A binder at this site on a bacterial polymerase nucleotidyl transferase domain-containing protein had to reconcile two kinds of chemistry. Exposed phenylalanines offered nonpolar surface to bury, but beside them lay acidic residues and an arginine-bearing loop, whose charges are costly to remove from water without suitable partners. The structures and binding effects described here were computed, and only experiments could confirm them.

Target sequence: MISNRRKQIETLLVQNKNILCKMGVKSIGIFGSVVKGNDDENSDYDILVEFKEGCRRFYNFNKLCEFFENNIGDKFDLVTKDGLSPYIGEKILKEVEYVPIDS

Starting binder sequence: SAELRRAIRRFAQRQLDAGVSPRELMRGALAALADKAEGPEAKRRYRRVRKFFLQNPDLVDQDAIDMLLNLGEAMAPEIRAFMRRFPGAQ

This is the structural model for those sequences.
């Protein structure tokens, strides 16, 4: 049951793609321990988001944080794609599994 | 209060006009307010603004500023002390 945390977060994102689109989300993906399969019930969800042009605003970032808090609790880390460092960002981009939320 | 918020916005605009970078201004403000938020809700809001800023250090985001101002009503002395450290502050 807990071992399927990846499927649970992926299902949540697909089921709510219209809400994510209204928040200005262009792409969203999962990385870190949940994607690598070495997570446990105490692991954070590591989530990578890219906002559409003009939508990279605190309002949208905050709404997305509230969405995750209401649906998966406070054990998550929400990272913007534009905020990735060159070194750490390369590793994240190689391992991220994007969820299909576009049309 | 509305008066404090207007004073902070005028101060921030004067610093930007004087060539202080948005990054330096926001970093200083967040540092001045670090560990001053009390209660789980205030701490959560502070952490969100800080996280957004660290990922977007050159953005001047009005909603983030407004959230810091809301947190700062109880922390007004710290905000005023921060503003006094900049040249030309009033």

The starting minibinder laid its third helix across the target's Phe58 and Phe61, while its fourth helix approached Arg57 and Phe58. Each mutant was made from, and compared with, the working design, the best binder so far.

The first mutant combined V49A and V60T. Binder Val49 had packed against target Phe58, while Val60, in a loop, had no stable contact. The modelled interface improved greatly, and this became the working design. Ala49 only grazed Phe58, Thr60 lightly touched target Arg57, and binder Asp63 gained a hydrogen bond to the Phe58 backbone. A smaller side chain may have let the helices settle differently, although this pairing could not separate the two mutations.

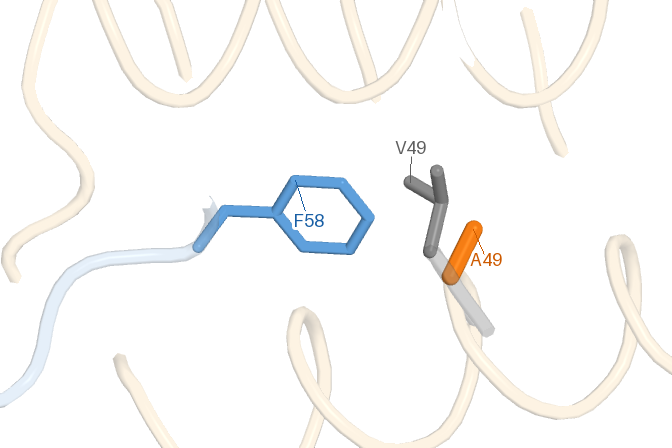
V49A beside target Phe58, with the old side chain gray, the new one orange and target residues blue. Only one of the repeated predictions is pictured each time, with dashes for its possible hydrogen bonds; the text goes by what most predictions agree on, which may be fewer bonds.

K51Q was paired with D63F. Lys51 had contacted target Phe61 and Leu78 and formed a salt bridge with Asp77; Asp63 had lain against target Arg57 and Phe58, bonding to the latter's backbone. The mutant was far inferior by the score. Gln51 retained only Phe61, and Phe63 moved to target Arg56. Either loss of polar pairing could have contributed.

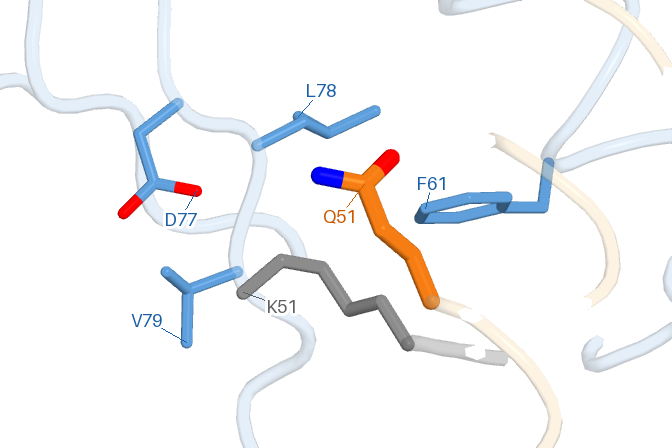
K51Q with target Phe61, Asp77, Leu78 and Val79.

N56D and D63Q altered a loop asparagine that brushed target Arg56 and the aspartate bonded to the target's Phe58 backbone. The modelled interface deteriorated sharply. The binder shifted, and neither new residue held a contact. Moving the negative charge to position 56 apparently did not compensate for removing it from 63.

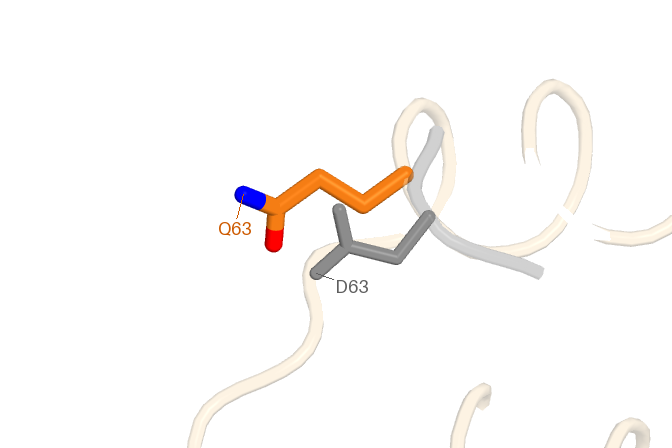
D63Q, with the old binder laid onto the new pose and no target residue near enough to draw.

A76P replaced a loop alanine that had no persistent contact with the target. The mutant was superior by the score, and Pro76 joined Ala49 and Thr60 in the working design. The proline made no contact either, so contacts did not explain the gain; its ring may have steadied the loop by restricting backbone rotation.

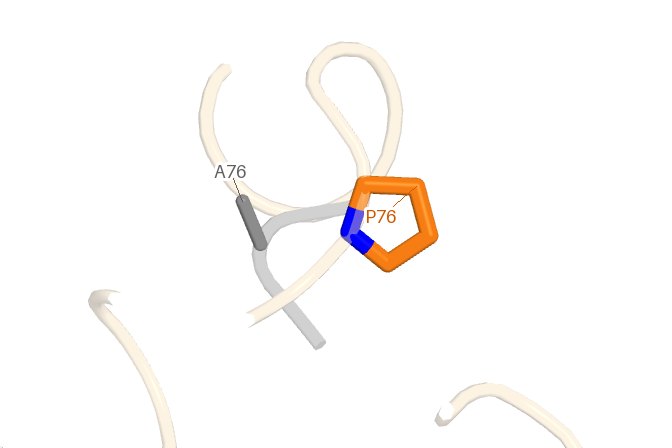
A76P, with no target residue close enough to be shown.

D63Y changed only Asp63, which now formed a salt bridge with target Arg57 besides its hydrogen bond to the Phe58 backbone. A large deterioration of the modelled interface followed. Tyr63 found no lasting partner, and binder Met67 lost Phe58. A compact carboxylate can pair with arginine while accepting a backbone hydrogen bond, a dual role that a bulky, neutral ring probably could not fill.

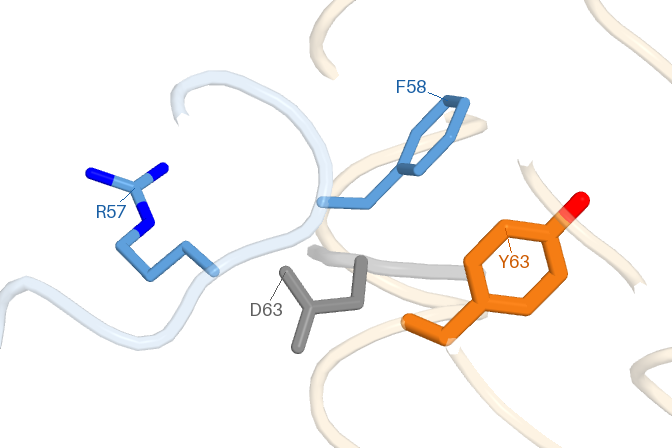
D63Y with target Arg57 and Phe58.

K51S shortened the lysine that rested on target Phe61 and paired with Asp77. The score was essentially unchanged, and the working design kept Lys51. Ser51 skimmed target Phe61 and Leu78, while binder Gln55 gained a hydrogen bond to the Leu78 backbone and lost Gly83. The salt bridge thus seemed dispensable, perhaps offset by the new bond.

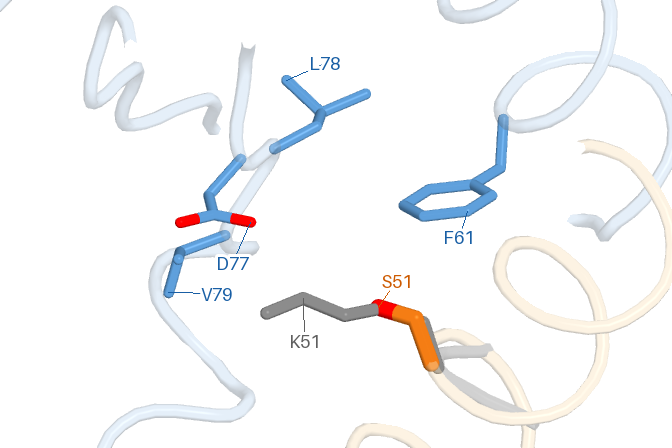
K51S with target Phe61, Asp77, Leu78 and Val79.

Q13R and F53Y affected residues in the binder's first and third helices, neither in steady contact with the target. By the score, the mutant was much inferior. The new residues also stayed clear of the target, leaving the contacts uninformative; disturbed packing within the binder was one possibility.

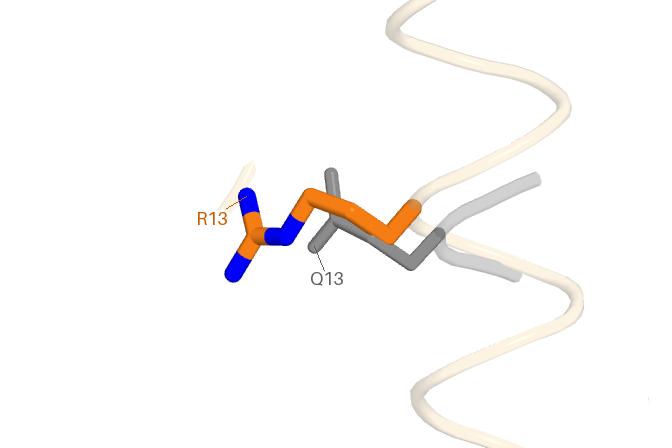
Q13R, with no target residue within drawing range.

A18G, at a first-helix position outside the interface, was combined with K51S, again removing the lysine that met target Phe61 and Asp77. The modelled interface held about level, and neither mutation was kept. Gly18 touched nothing on the target, and Ser51 and Gln55 behaved as before, supporting the inference that position 51 could do without its charge.

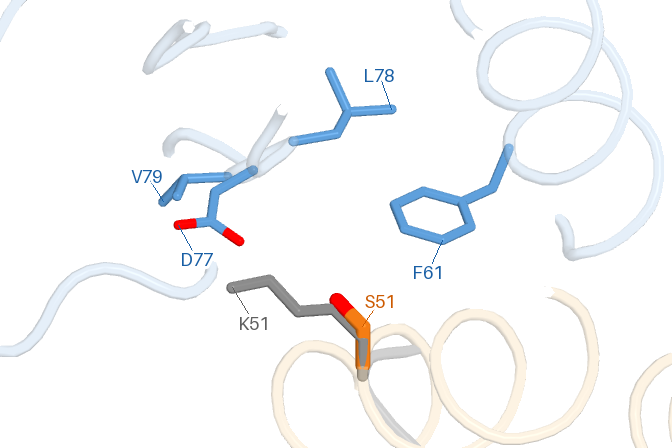
K51S in the double mutant, with target Phe61, Asp77, Leu78 and Val79.

R48M and F52E changed the middle of the third helix. Arg48 had lain along target Phe61, Asn62 and Cys65, hydrogen bonding to Asn62 and pairing with Glu69; Phe52 had packed against target Arg57, Phe58 and Phe61. The modelled interface deteriorated severely, and the binder could not be placed reliably. Putting a carboxylate against aromatic rings while removing the arginine's polar bonds was a plausible cause.

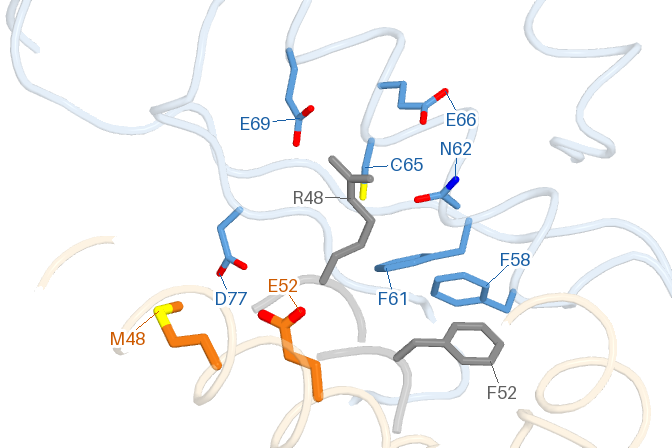
R48M and F52E laid onto the earlier pose, with target Phe58, Phe61, Asn62, Cys65, Glu66, Glu69 and Asp77.

F52L and N70L replaced the ring seated among target Arg57, Phe58 and Phe61 and a fourth-helix asparagine touching Phe58. This mutant proved far inferior by the score. Leu52 kept both phenylalanines but lost Arg57, Leu70 reached target Phe58 and Asn62, and binder Arg44 lost contacts with target Glu69 and Asp74. Leucine may have covered the site less well than a flat ring, though either mutation could have been responsible.

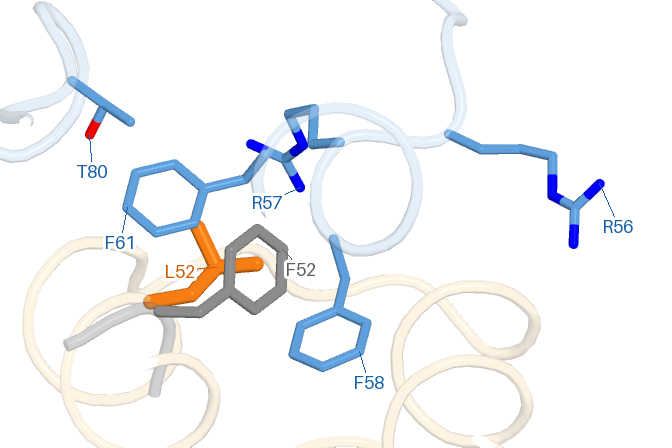
F52L with target Arg56, Arg57, Phe58, Phe61 and Thr80.

D66V replaced a fourth-helix aspartate that only just reached target Phe58. The modelled interface deteriorated greatly, and no dependable binding arrangement emerged. So faint a contact hardly explained this; valine's branching may have strained the helix, or the charge may have mattered indirectly.

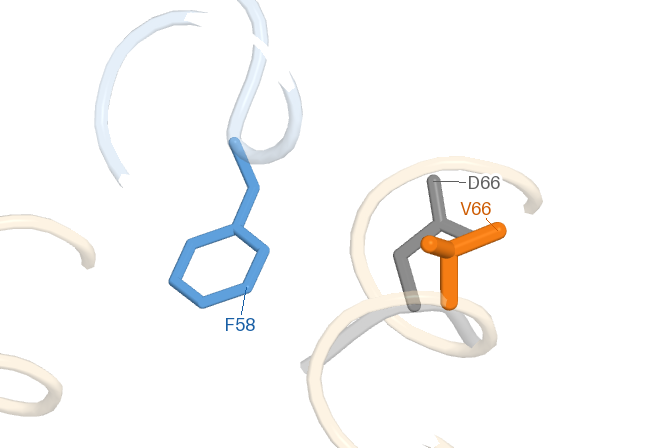
D66V laid onto the earlier pose, with target Phe58.

N56F was combined with D63E. Asn56 had touched and hydrogen bonded to target Arg56, and Asp63 had engaged target Arg57 and Phe58. The result was markedly inferior by the score. Phe56 spread over target Arg56, Thr80, Asp82 and Gly83, while Glu63 paired with Arg56 and abandoned the aspartate's partners. The longer acid may have been out of register, or the ring ill suited to a polar patch.

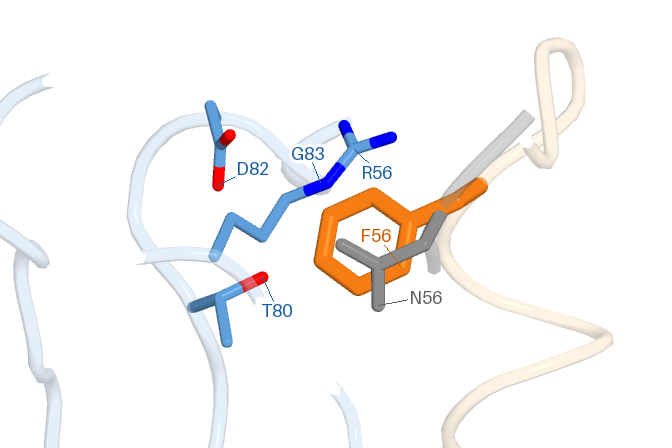
N56F with target Arg56, Thr80, Asp82 and Gly83.

K51Y substituted an aromatic ring for the lysine contacting target Phe61 and Asp77. The modelled interface deteriorated substantially, even though Tyr51 packed against target Phe61, Leu78 and Val79 and bonded to the Leu78 backbone. Binder Arg44 lost its salt bridge to target Asp74. Since serine had been tolerated, bulk against the target strand was a likelier cause than lost charge.

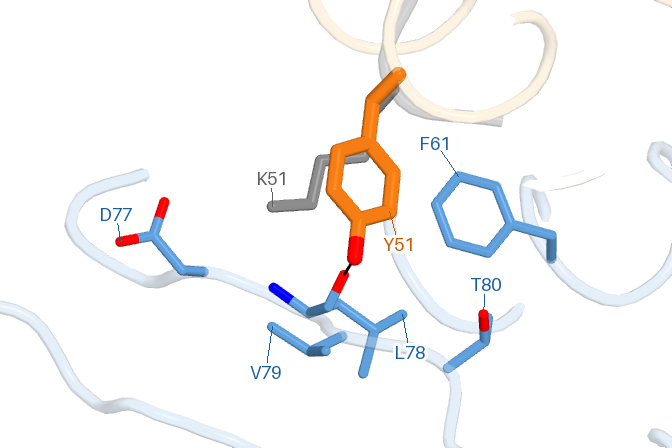
K51Y with target Phe61, Asp77, Leu78, Val79 and Thr80.

D63F and D66N neutralized the aspartate bound to target Arg57 and Phe58 and its neighbor at the fringe of Phe58. The score placed this mutant far below the working design. Neither replacement maintained a contact, and binder Met67 left Phe58. This resembled D63Y, although a contribution from D66N could not be excluded.

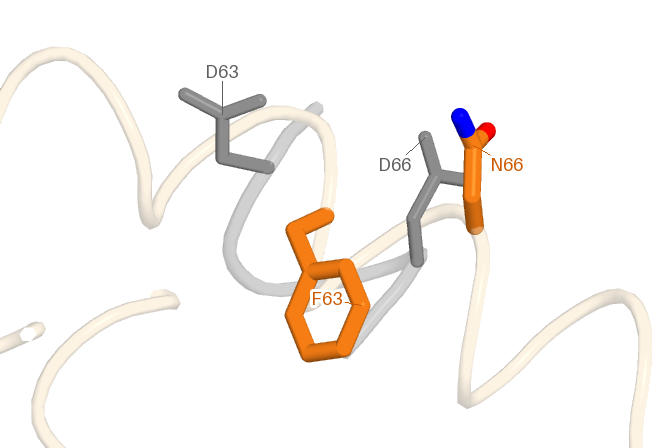
D63F and D66N, with the old binder laid onto the new pose and no target residue near enough to draw.

R44Y and F52Y replaced the arginine paired with target Glu69 and Asp74 and the ring contacting target Arg57, Phe58 and Phe61. The mutant was inferior by the score. Tyr52 preserved that packing and added a hydrogen bond to the Phe58 backbone, whereas Tyr44 touched and bonded to Asp74 without any salt bridge. Lost charge pairing was a reasonable explanation, but the mutations were not separated.

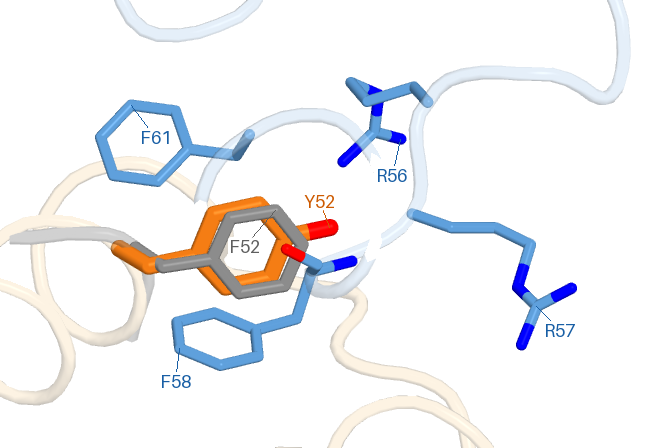
F52Y with target Arg56, Arg57, Phe58 and Phe61.

A49V restored the starting valine where alanine lightly touched target Phe58. The modelled interface deteriorated strongly. Val49 packed against Phe58, but the binder shifted, and its Arg44 exchanged target Glu69 and Asp74 for target Asp44. The branched side chain appeared to act as a wedge, suggesting that V49A had contributed to the first mutant's gain.

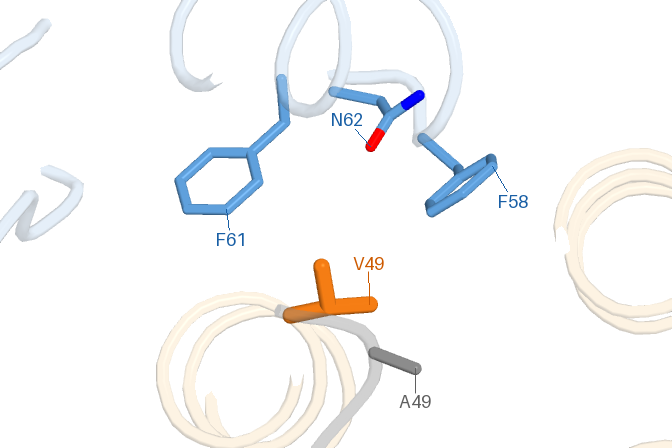
A49V with target Phe58, Phe61 and Asn62.

R48M alone removed the arginine that ran past target Phe61 and Cys65 and bonded to Asn62 and Glu69. The mutant was inferior by the score. Met48 kept the packing against Phe61 and Cys65 but neither polar bond, and binder Lys51 lost Phe61. Methionine apparently replaced only the arginine's nonpolar stem. The milder decline also implicated F52E in the earlier double mutant's greater loss.

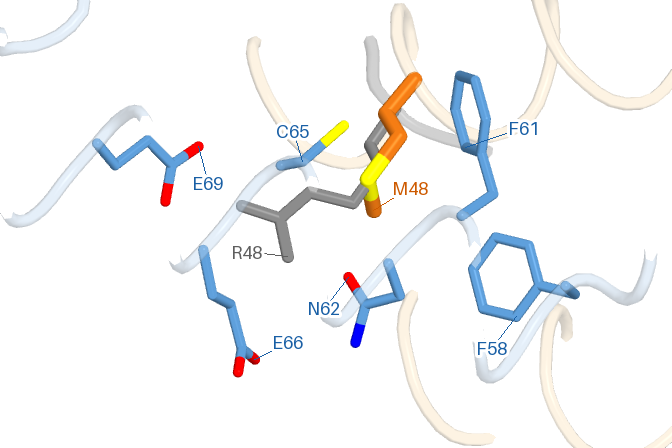
R48M with target Phe58, Phe61, Asn62, Cys65, Glu66 and Glu69.

The best design overall carried V49A, V60T and A76P. It was far superior to the start by the score, and its interface was predicted with confidence.

Final binder sequence: SAELRRAIRRFAQRQLDAGVSPRELMRGALAALADKAEGPEAKRRYRRARKFFLQNPDLTDQDAIDMLLNLGEAMPPEIRAFMRRFPGAQ

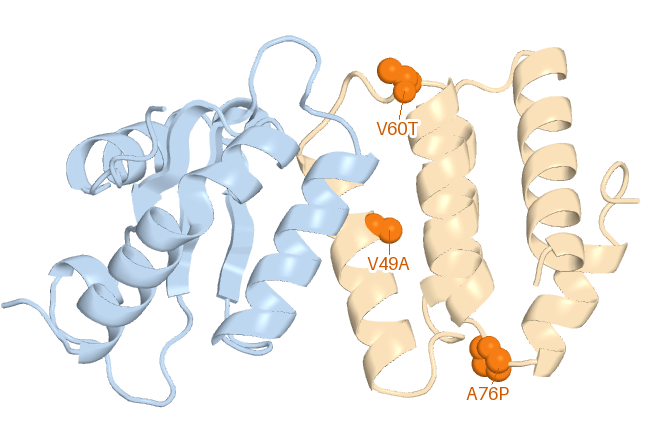
The final complex, with the target pale blue, the binder pale orange and side chains differing from the start as orange spheres.

The predictions favored an aromatic center held in register by polar contacts. Binder Phe52 covered target Arg57, Phe58 and Phe61, with binder Met67 and Asn70 flanking Phe58 and a small alanine at 49 leaving it room. Position 63 called for a short acid to meet target Arg57 and the Phe58 backbone. Arginine suited position 48, facing target Asn62 and Glu69, and probably 44, facing Glu69 and Asp74. Binder Gln55, Asn56 and Thr60 supplied hydrogen bonds to target Thr80, Arg56 and Arg57, respectively, and proline was preferred at 76, outside the interface.

Position 51 accepted lysine or serine. The predictions disfavored tyrosine there and at 63, valine at 49 or 66, methionine at 48 and probably an acid at 52. Additional packing was no guarantee of stronger predicted binding, particularly when the existing charge pairs were disturbed.